# Reshaping a minibinder against an archaeal restriction endonuclease

The target is a restriction endonuclease from Archaea, or possibly one domain of it.

Target sequence: MEEEQDLKDLAASFLIPFLKEDRKKVKMIKDVKRETKNGKEYKFDFLILDEELNEEIGVLCKDWNRSISVNVVNSFVKTIKNLDLSFGIMIADKFSGPARVREENCDSLALINRGQMINWLQLKEENLSL

Starting binder: QKKKDKEREQEEIEALEQRLFLLFIRYKMKKRVLRRAKANGGSSPKVQKLKNQVQEIAPLLDELREEIRRRKEKRKKKQ

Co-folded model of the target and the binder:
């Protein structure tokens, strides 16, 4: 009935401007596969490269109709660690309470929902219109 | 008009809370990078640059938290 913007498209529109607020050389690569040295393969919707700091950020978009469980988040955290990435961002419509608790206790993880991205983008547009 | 003023105040507080969340994420990301850089070479120019960047964000977080606190206190006094 009512059409929402695709979550992955919204995330693509949000991530670079958001990260560029305090980063000078940020590049985004879509639909990325990465392997560990023993051949285990992991897929990300985006890999963000901070070329100034030589750091990598893995992003997964979970366009599910239900709250993202802590188990899904734990698996993502393990992936970030196994690939030695600097940070992981998971994007979804909703996250469970236990998932938010996991985020609070993890220094390599952020969970960002659709509403947070939309609100940030709207505030950004208002500032530019001034 | 009193109802619309109350809704505007609530919307402004919620917008500030979203700003705080996302600013904290940028802070968290920078602190993580700093921690990793310290582990690899504790006093490099990269480490110092990251320390400065973290120190620049921290007071912005405190300022935003305090503004949210002030607005919530003002709202309570009107009740």
């Amino acid at each position: 009935m009512e059409e929402e913007q695709d979550l992955k498209d919204l995330a693509a529109s949000f991530l670079i401007p958001f990260l560029k607020e305090d980063r000078k050389k940020v590049k985004m690569i879509k639909d990325v596969k990465r392997e560990t040295k023993n051949g285990k393969e992991y897929k990300f919707d985006f890999l963000i490269l901070d070329e100034e700091l030589n750091e990598e950020i893995g992003v997964l978009c979970k366009d599910w109709n239900r709250s993202i469980s802590v188990n899904v988040v734990n698996s993502f955290v393990k992936t970030i660690k196994n690939l030695d990435l600097s940070f992981g961002i998971m994007i979804a419509d909703k996250f469970s309470g236990p998932a938010r608790v996991r985020e609070e206790n993890c220094d390599s993880l952020a969970l960002i929902n659709r509403g947070q991205m939309i609100n940030w983008l709207q505030l950004k547009e208002e500032n530019l219109s001034l | 008009q009193k109802k619309k003023d109350k809704e505007r105040e609530q919307e402004e507080i919620e917008a500030l809370e979203q700003r705080l969340f996302l600013l904290f994420i940028r802070y968290k990301m920078k602190k993580r990078v700093l921690r990793r850089a310290k582990a690899n070479g504790g006093s490099s120019p990269k480490v110092q640059k990251l320390k400065n960047q973290v120190q620049e964000i921290a007071p912005l977080l405190d300022e935003l938290r305090e503004e949210i606190r002030r607005r919530k206190e003002k709202r309570k006094k009107k009740q």

Every structure and binding change here is a computational prediction, unconfirmed by measurement.

## Trial 1: Lys4 to Ala, Lys49 to Met

Carrying Lys4 to Ala and Lys49 to Met, the binder is predicted to attach about as firmly as before. Binder position 4 makes no lasting target contact in either form. Lys49, on the binder's second helix, forms a salt bridge with the target's Glu52, while Met only grazes Glu52 and Leu53, so that bridge seems dispensable. The starting design remains the template, the best design so far.

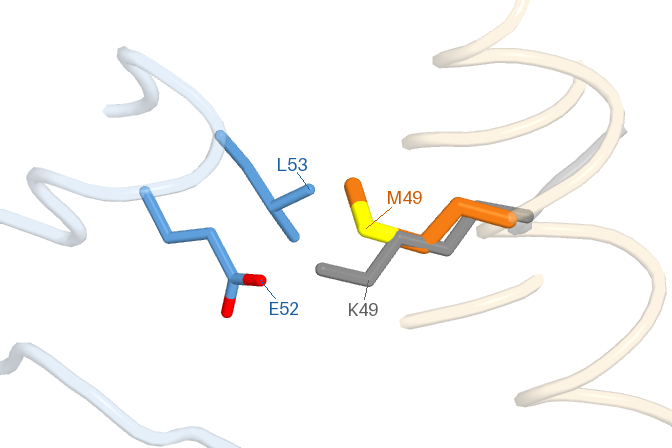
Lys49 to Met beside the target's Glu52 and Leu53, with the old side chain gray, the new one orange and target residues blue. Dashes in these pictures mark polar contacts in a single prediction; only those that persist from model to model count as bonds in the text.

## Trial 2: Arg32 to Tyr, Arg35 to Ile

I'd call Arg32 to Tyr with Arg35 to Ile a predicted loser for binding. Both arginines, on the binder's first helix, form salt bridges with the target's Asp107, and Arg32 also hydrogen-bonds to the backbone of target Ser86. Tyr still lies against this patch and Ile brushes Asp107, but those polar bonds vanish. Leaving the aspartate without either partner is a plausible cost.

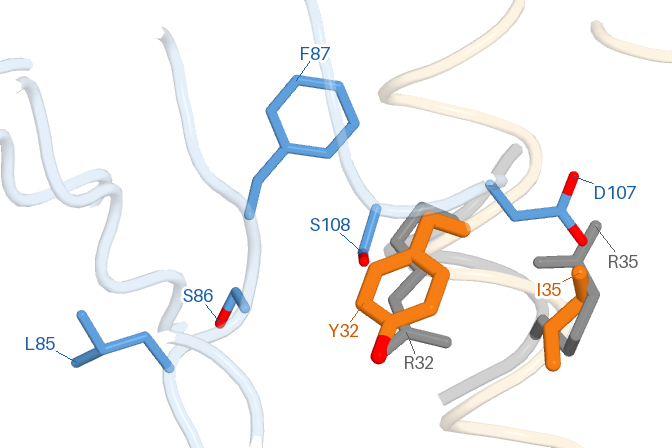
Arg32 to Tyr and Arg35 to Ile near the target's Ser86, Phe87 and Asp107.

## Trial 3: Met29 to Leu

Under Met29 to Leu, predicted affinity moves sharply downward. From the first helix, the long, flexible Met reaches a hydrophobic cluster of the target's Leu19, Ile57 and Phe87. Leu retains only Phe87, and the binder's Arg36 loses its salt bridge to target Asp84. Leu may fit poorly here, though lost reach need not be the cause.

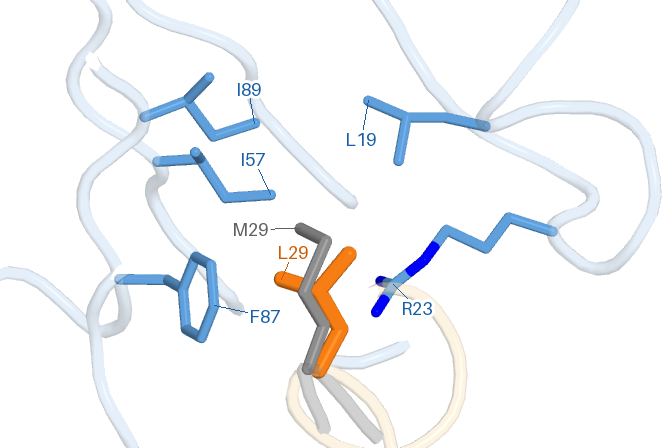
Met29 to Leu among the target's Leu19, Ile57 and Phe87.

## Trial 4: Lys30 to Trp

In the model, Lys30 to Trp renders the binder stickier toward the target. Lys30 forms a salt bridge with the target's Asp22 but sits near the like charge of target Arg23. Trp hydrogen-bonds to Asp22 and rests against it, Arg23 and Leu53, although the binder's Lys46 lets go of Leu53. Removing the repulsion and adding a broad ring probably outweigh the lost bridge. This design becomes the template.

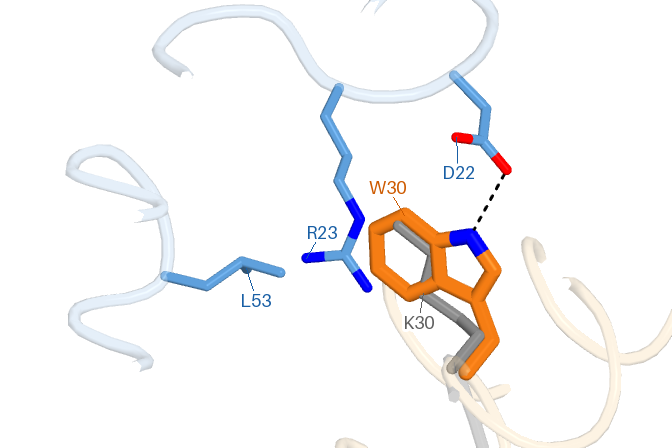
Lys30 to Trp beside the target's Asp22, Arg23 and Leu53.

## Trial 5: Arg26 to Ser

With Arg26 to Ser, the binder is expected to hold on less firmly. Arg26 lies along the target's Phe18, hydrogen-bonds to its backbone and forms salt bridges with Glu21 and Asp22. Ser manages only a hydrogen bond to Asp22, suggesting that this acidic stretch of helix favors a long, positive side chain.

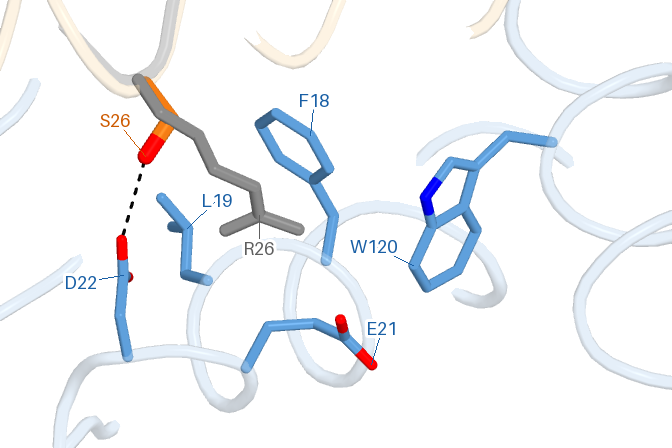
Arg26 to Ser near the target's Phe18, Glu21 and Asp22.

## Trial 6: Trp30 to Tyr

I'd rate Trp30 to Tyr a loss for predicted binding. Tyr still hydrogen-bonds to the target's Asp22, now to its backbone too, but no longer touches Arg23 or Leu53. The larger indole seems valuable for the surface it covers.

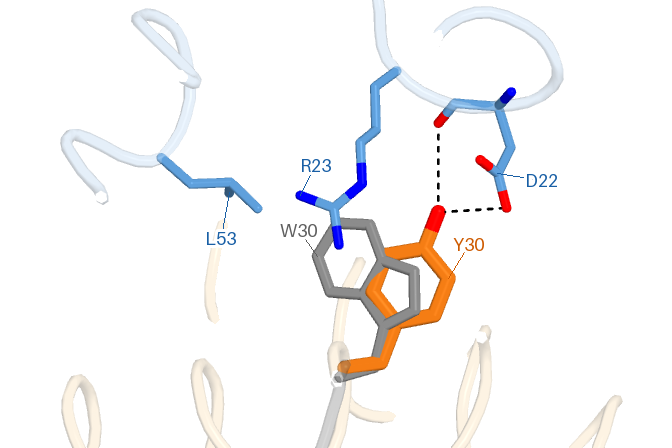
Trp30 to Tyr beside the target's Asp22, Arg23 and Leu53.

## Trial 7: Trp30 to Tyr, Arg32 to Ser

Under Trp30 to Tyr and Arg32 to Ser, computed affinity falls. Tyr again misses the target's Arg23 and Leu53. Ser keeps the hydrogen bond to the target's Ser86 backbone but gives up Phe87, Ser108 and the Asp107 salt bridge. Since Tyr30 is unfavorable alone, Ser32's share is unclear.

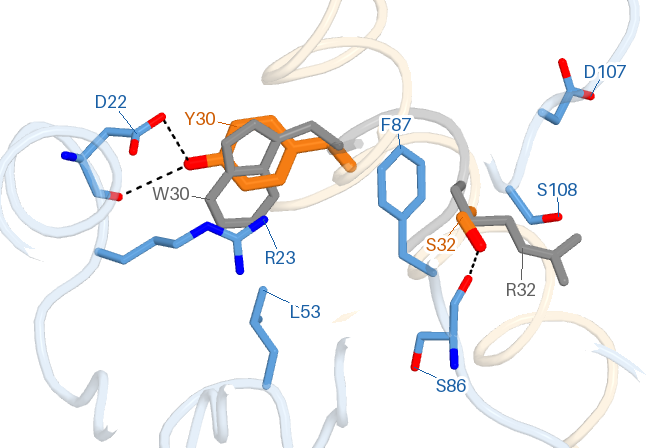
Trp30 to Tyr and Arg32 to Ser with the target's Asp22, Arg23, Ser86 and Asp107.

## Trial 8: Arg19 to His

Arg19 to His leaves the modelled binder less sticky. Both side chains touch the target's Leu123 from the first helix, and the binder's Phe21 even gains contact with target Arg100. The contacts do not explain the decline.

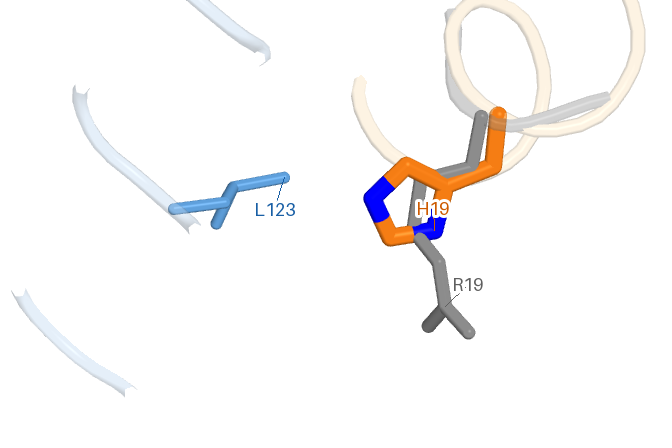
Arg19 to His beside the target's Leu123.

## Trial 9: Arg19 to Phe

Carrying Arg19 to Phe, the binder should attach less firmly, by prediction. Although hydrophobic, Phe fails to keep Arg's contact with the target's Leu123. His keeps it and also does worse, so that contact cannot be the whole story.

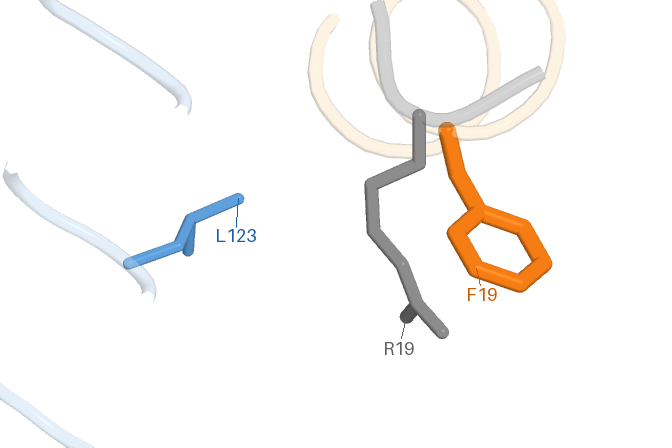
Arg19 to Phe near the target's Leu123.

## Trial 10: Arg35 to His

I'd call Arg35 to His roughly neutral for predicted binding. His loses the salt bridge to the target's Asp107 and finds no other steady partner. The binder's Arg32 still pairs with Asp107, which may make Arg35 expendable. The template keeps Arg35.

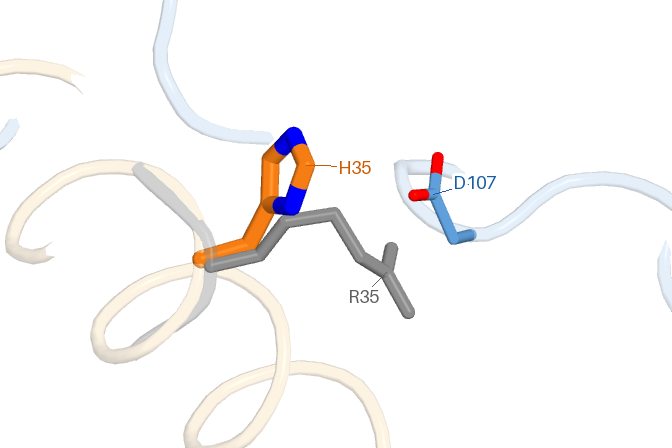
Arg35 to His near the target's Asp107.

## Trial 11: Leu50 to Ile

Under Leu50 to Ile, predicted affinity hardly moves. In the template, this second-helix Leu only skims the target's Leu53, and Ile makes no lasting contact, so there seems little to lose. Leu50 stays.

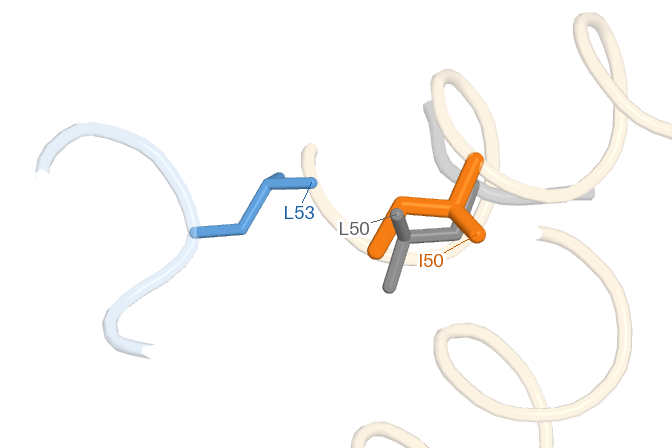
Leu50 to Ile near the target's Leu53.

## Trial 12: Arg36 to His

Arg36 to His makes the binder less sticky in the model. Arg36 forms salt bridges with the target's Glu55 and Asp84 while leaning on Ser86. His, shorter and mostly uncharged, holds none of them, which probably explains the drop.

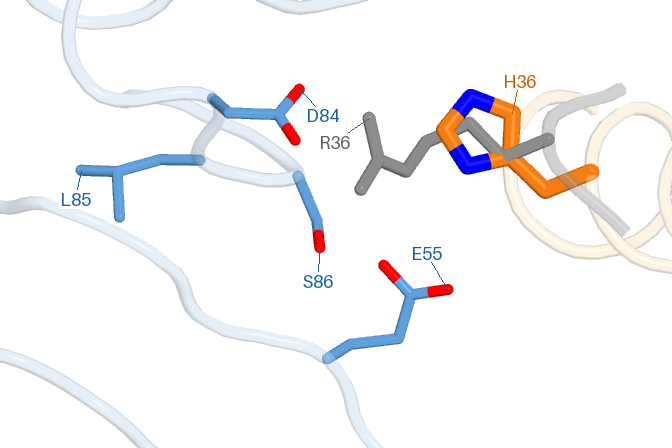
Arg36 to His near the target's Glu55, Asp84 and Ser86.

## Trial 13: Arg19 to Ile

With Arg19 to Ile, the predicted grip is looser. Ile loses contact with the target's Leu123. His, Phe and Ile all do worse here, so Arg's length or charge may matter in a way the contacts do not reveal.

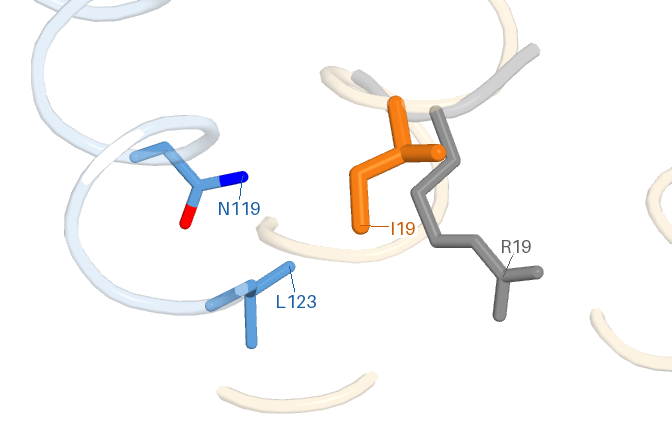
Arg19 to Ile near the target's Asn119 and Leu123.

## Trial 14: Phe21 to Leu, Leu50 to Arg

I'd count Phe21 to Leu with Leu50 to Arg as a predicted setback. Leu21 keeps Phe's contact with the target's Gln116, and Arg50 settles more fully against target Leu53. Elsewhere, the binder's Arg36 loses target Asp84 and Ser86, and its Lys49 nears the like-charged target Lys24. These shifts may be the cost, but neither substitution can be singled out.

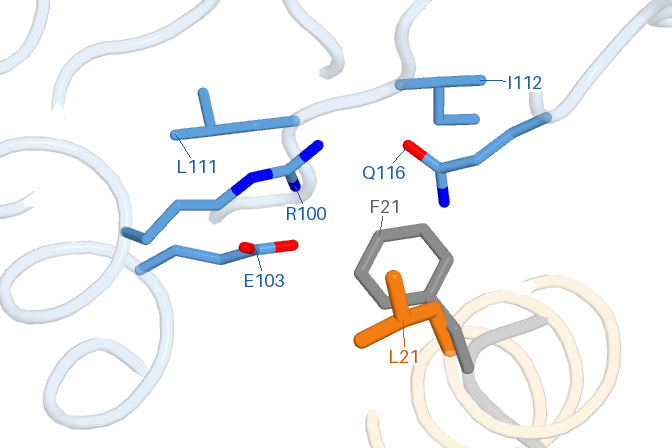
Phe21 to Leu near the target's Arg100, Ile112 and Gln116.

## Trial 15: Arg36 to Ser

Under Arg36 to Ser, modelled affinity moves downward. Like His, Ser loses the target's Glu55, Asp84 and Ser86. Spanning the two acids apparently takes both reach and positive charge.

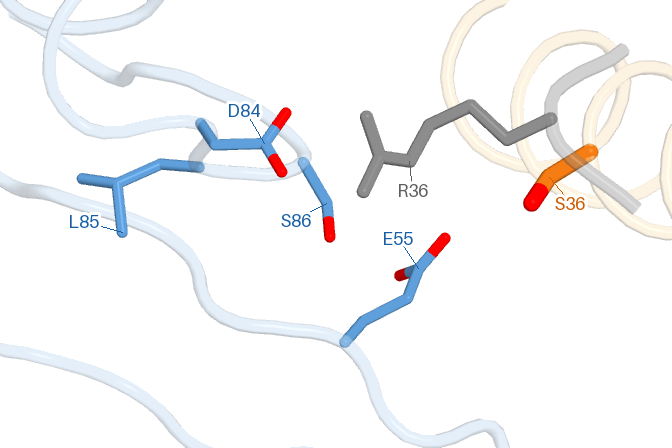
Arg36 to Ser near the target's Glu55, Asp84 and Ser86.

## Trial 16: Arg26 to Ser, Lys49 to Met

Arg26 to Ser with Lys49 to Met renders the binder less sticky, as computed. Ser again retains only a hydrogen bond to the target's Asp22, and Met drops the salt bridge to target Glu52. Ser26 is the likelier cause, being unfavorable alone, whereas Met49 is part of the neutral pair in trial 1.

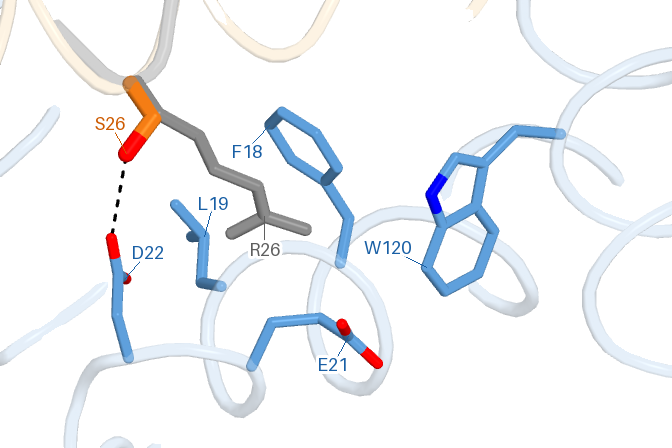
Arg26 to Ser beside the target's Phe18, Glu21 and Asp22.

## Trial 17: Arg26 to Ile, Lys28 to Tyr

Carrying Arg26 to Ile and Lys28 to Tyr, the binder is predicted to attach far less firmly, and the model cannot place it reliably. In the template, Lys28 lies against the target's Phe87 and Asp107 and hydrogen-bonds to the backbone of Glu103, Cys106 and Leu109. Tyr is unlikely to mimic that compact, charged tip, and Ile cannot make Arg26's salt bridges. Either loss could contribute.

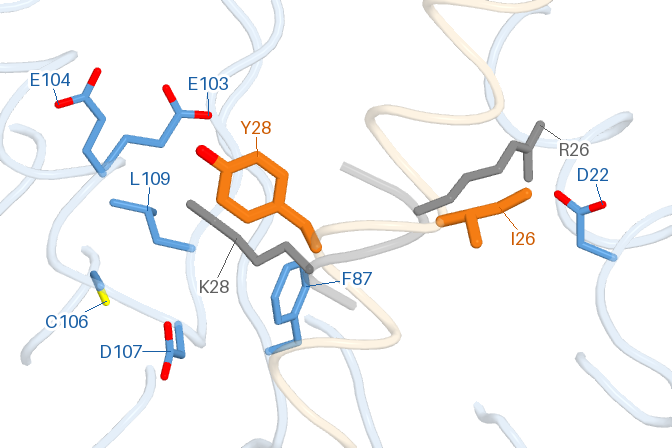
Arg26 to Ile and Lys28 to Tyr with the target's Asp22, Phe87, Glu103, Cys106 and Leu109.

## Trial 18: Glu12 to Ile, Met29 to Ile

I'd call Glu12 to Ile with Met29 to Ile a predicted winner for binding. Binder position 12 has no steady target contact before or after. Ile29 keeps the target's Phe87 but gives up Leu19 and Ile57, just as Leu does in trial 3, so the contacts do not explain the gain. Trp30, absent in that trial, now touches both residues and may compensate. Neither substitution is tested alone, and both enter the template.

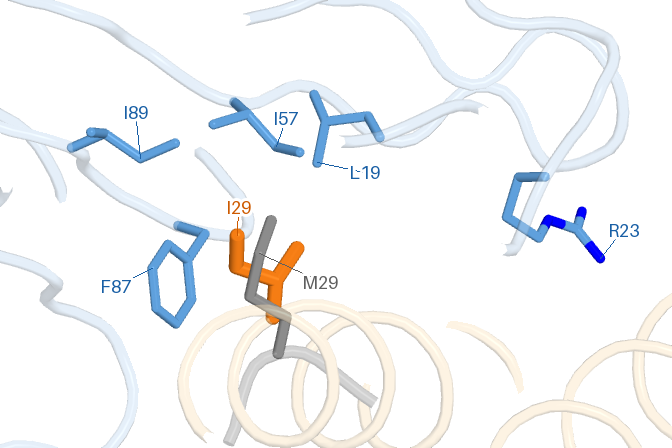
Met29 to Ile among the target's Leu19, Ile57 and Phe87.

## The final design

The best design carries Glu12 to Ile, Met29 to Ile and Lys30 to Trp. It is predicted to bind far better than the starting binder, with a confidently modelled interface.

Final sequence: QKKKDKEREQEIIEALEQRLFLLFIRYKIWKRVLRRAKANGGSSPKVQKLKNQVQEIAPLLDELREEIRRRKEKRKKKQ

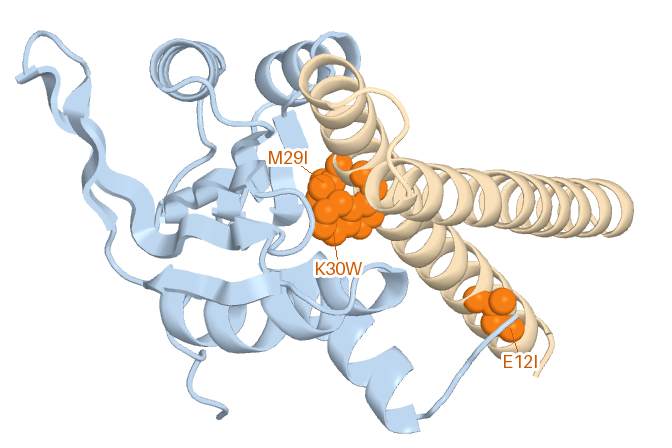
The final complex, with the target pale blue, the binder pale orange and the side chains that differ from the start as orange spheres.

## What this target wants

The predictions favor an interface carried by the binder's first helix, with a hydrophobic center. Binder Leu22 and Ile25 cover the target's Phe18, though neither is varied here, and position 29 meets target Phe87. Ile works at 29 alongside Trp30 and Ile12, while Leu does badly in the starting design. At position 30, Trp is favored over Lys and Tyr, probably because it combines broad coverage with a hydrogen bond to target Asp22.

Around that center, the predictions favor long, positive side chains: Arg26 for the target's Glu21 and Asp22, and Arg36 for its Glu55 and Asp84. Arg19 is also preferred, for unclear reasons. Binder Lys28 and Arg32 look worth keeping for their bonds to the target's backbone and contacts at Asp107, although each is changed only in combination.

Binder positions 4, 35, 49 and 50 tolerate some substitutions. The changes to avoid are shortening Arg26 or Arg36, replacing Arg26 and Lys28 together, and taking both arginine partners away from the target's Asp107.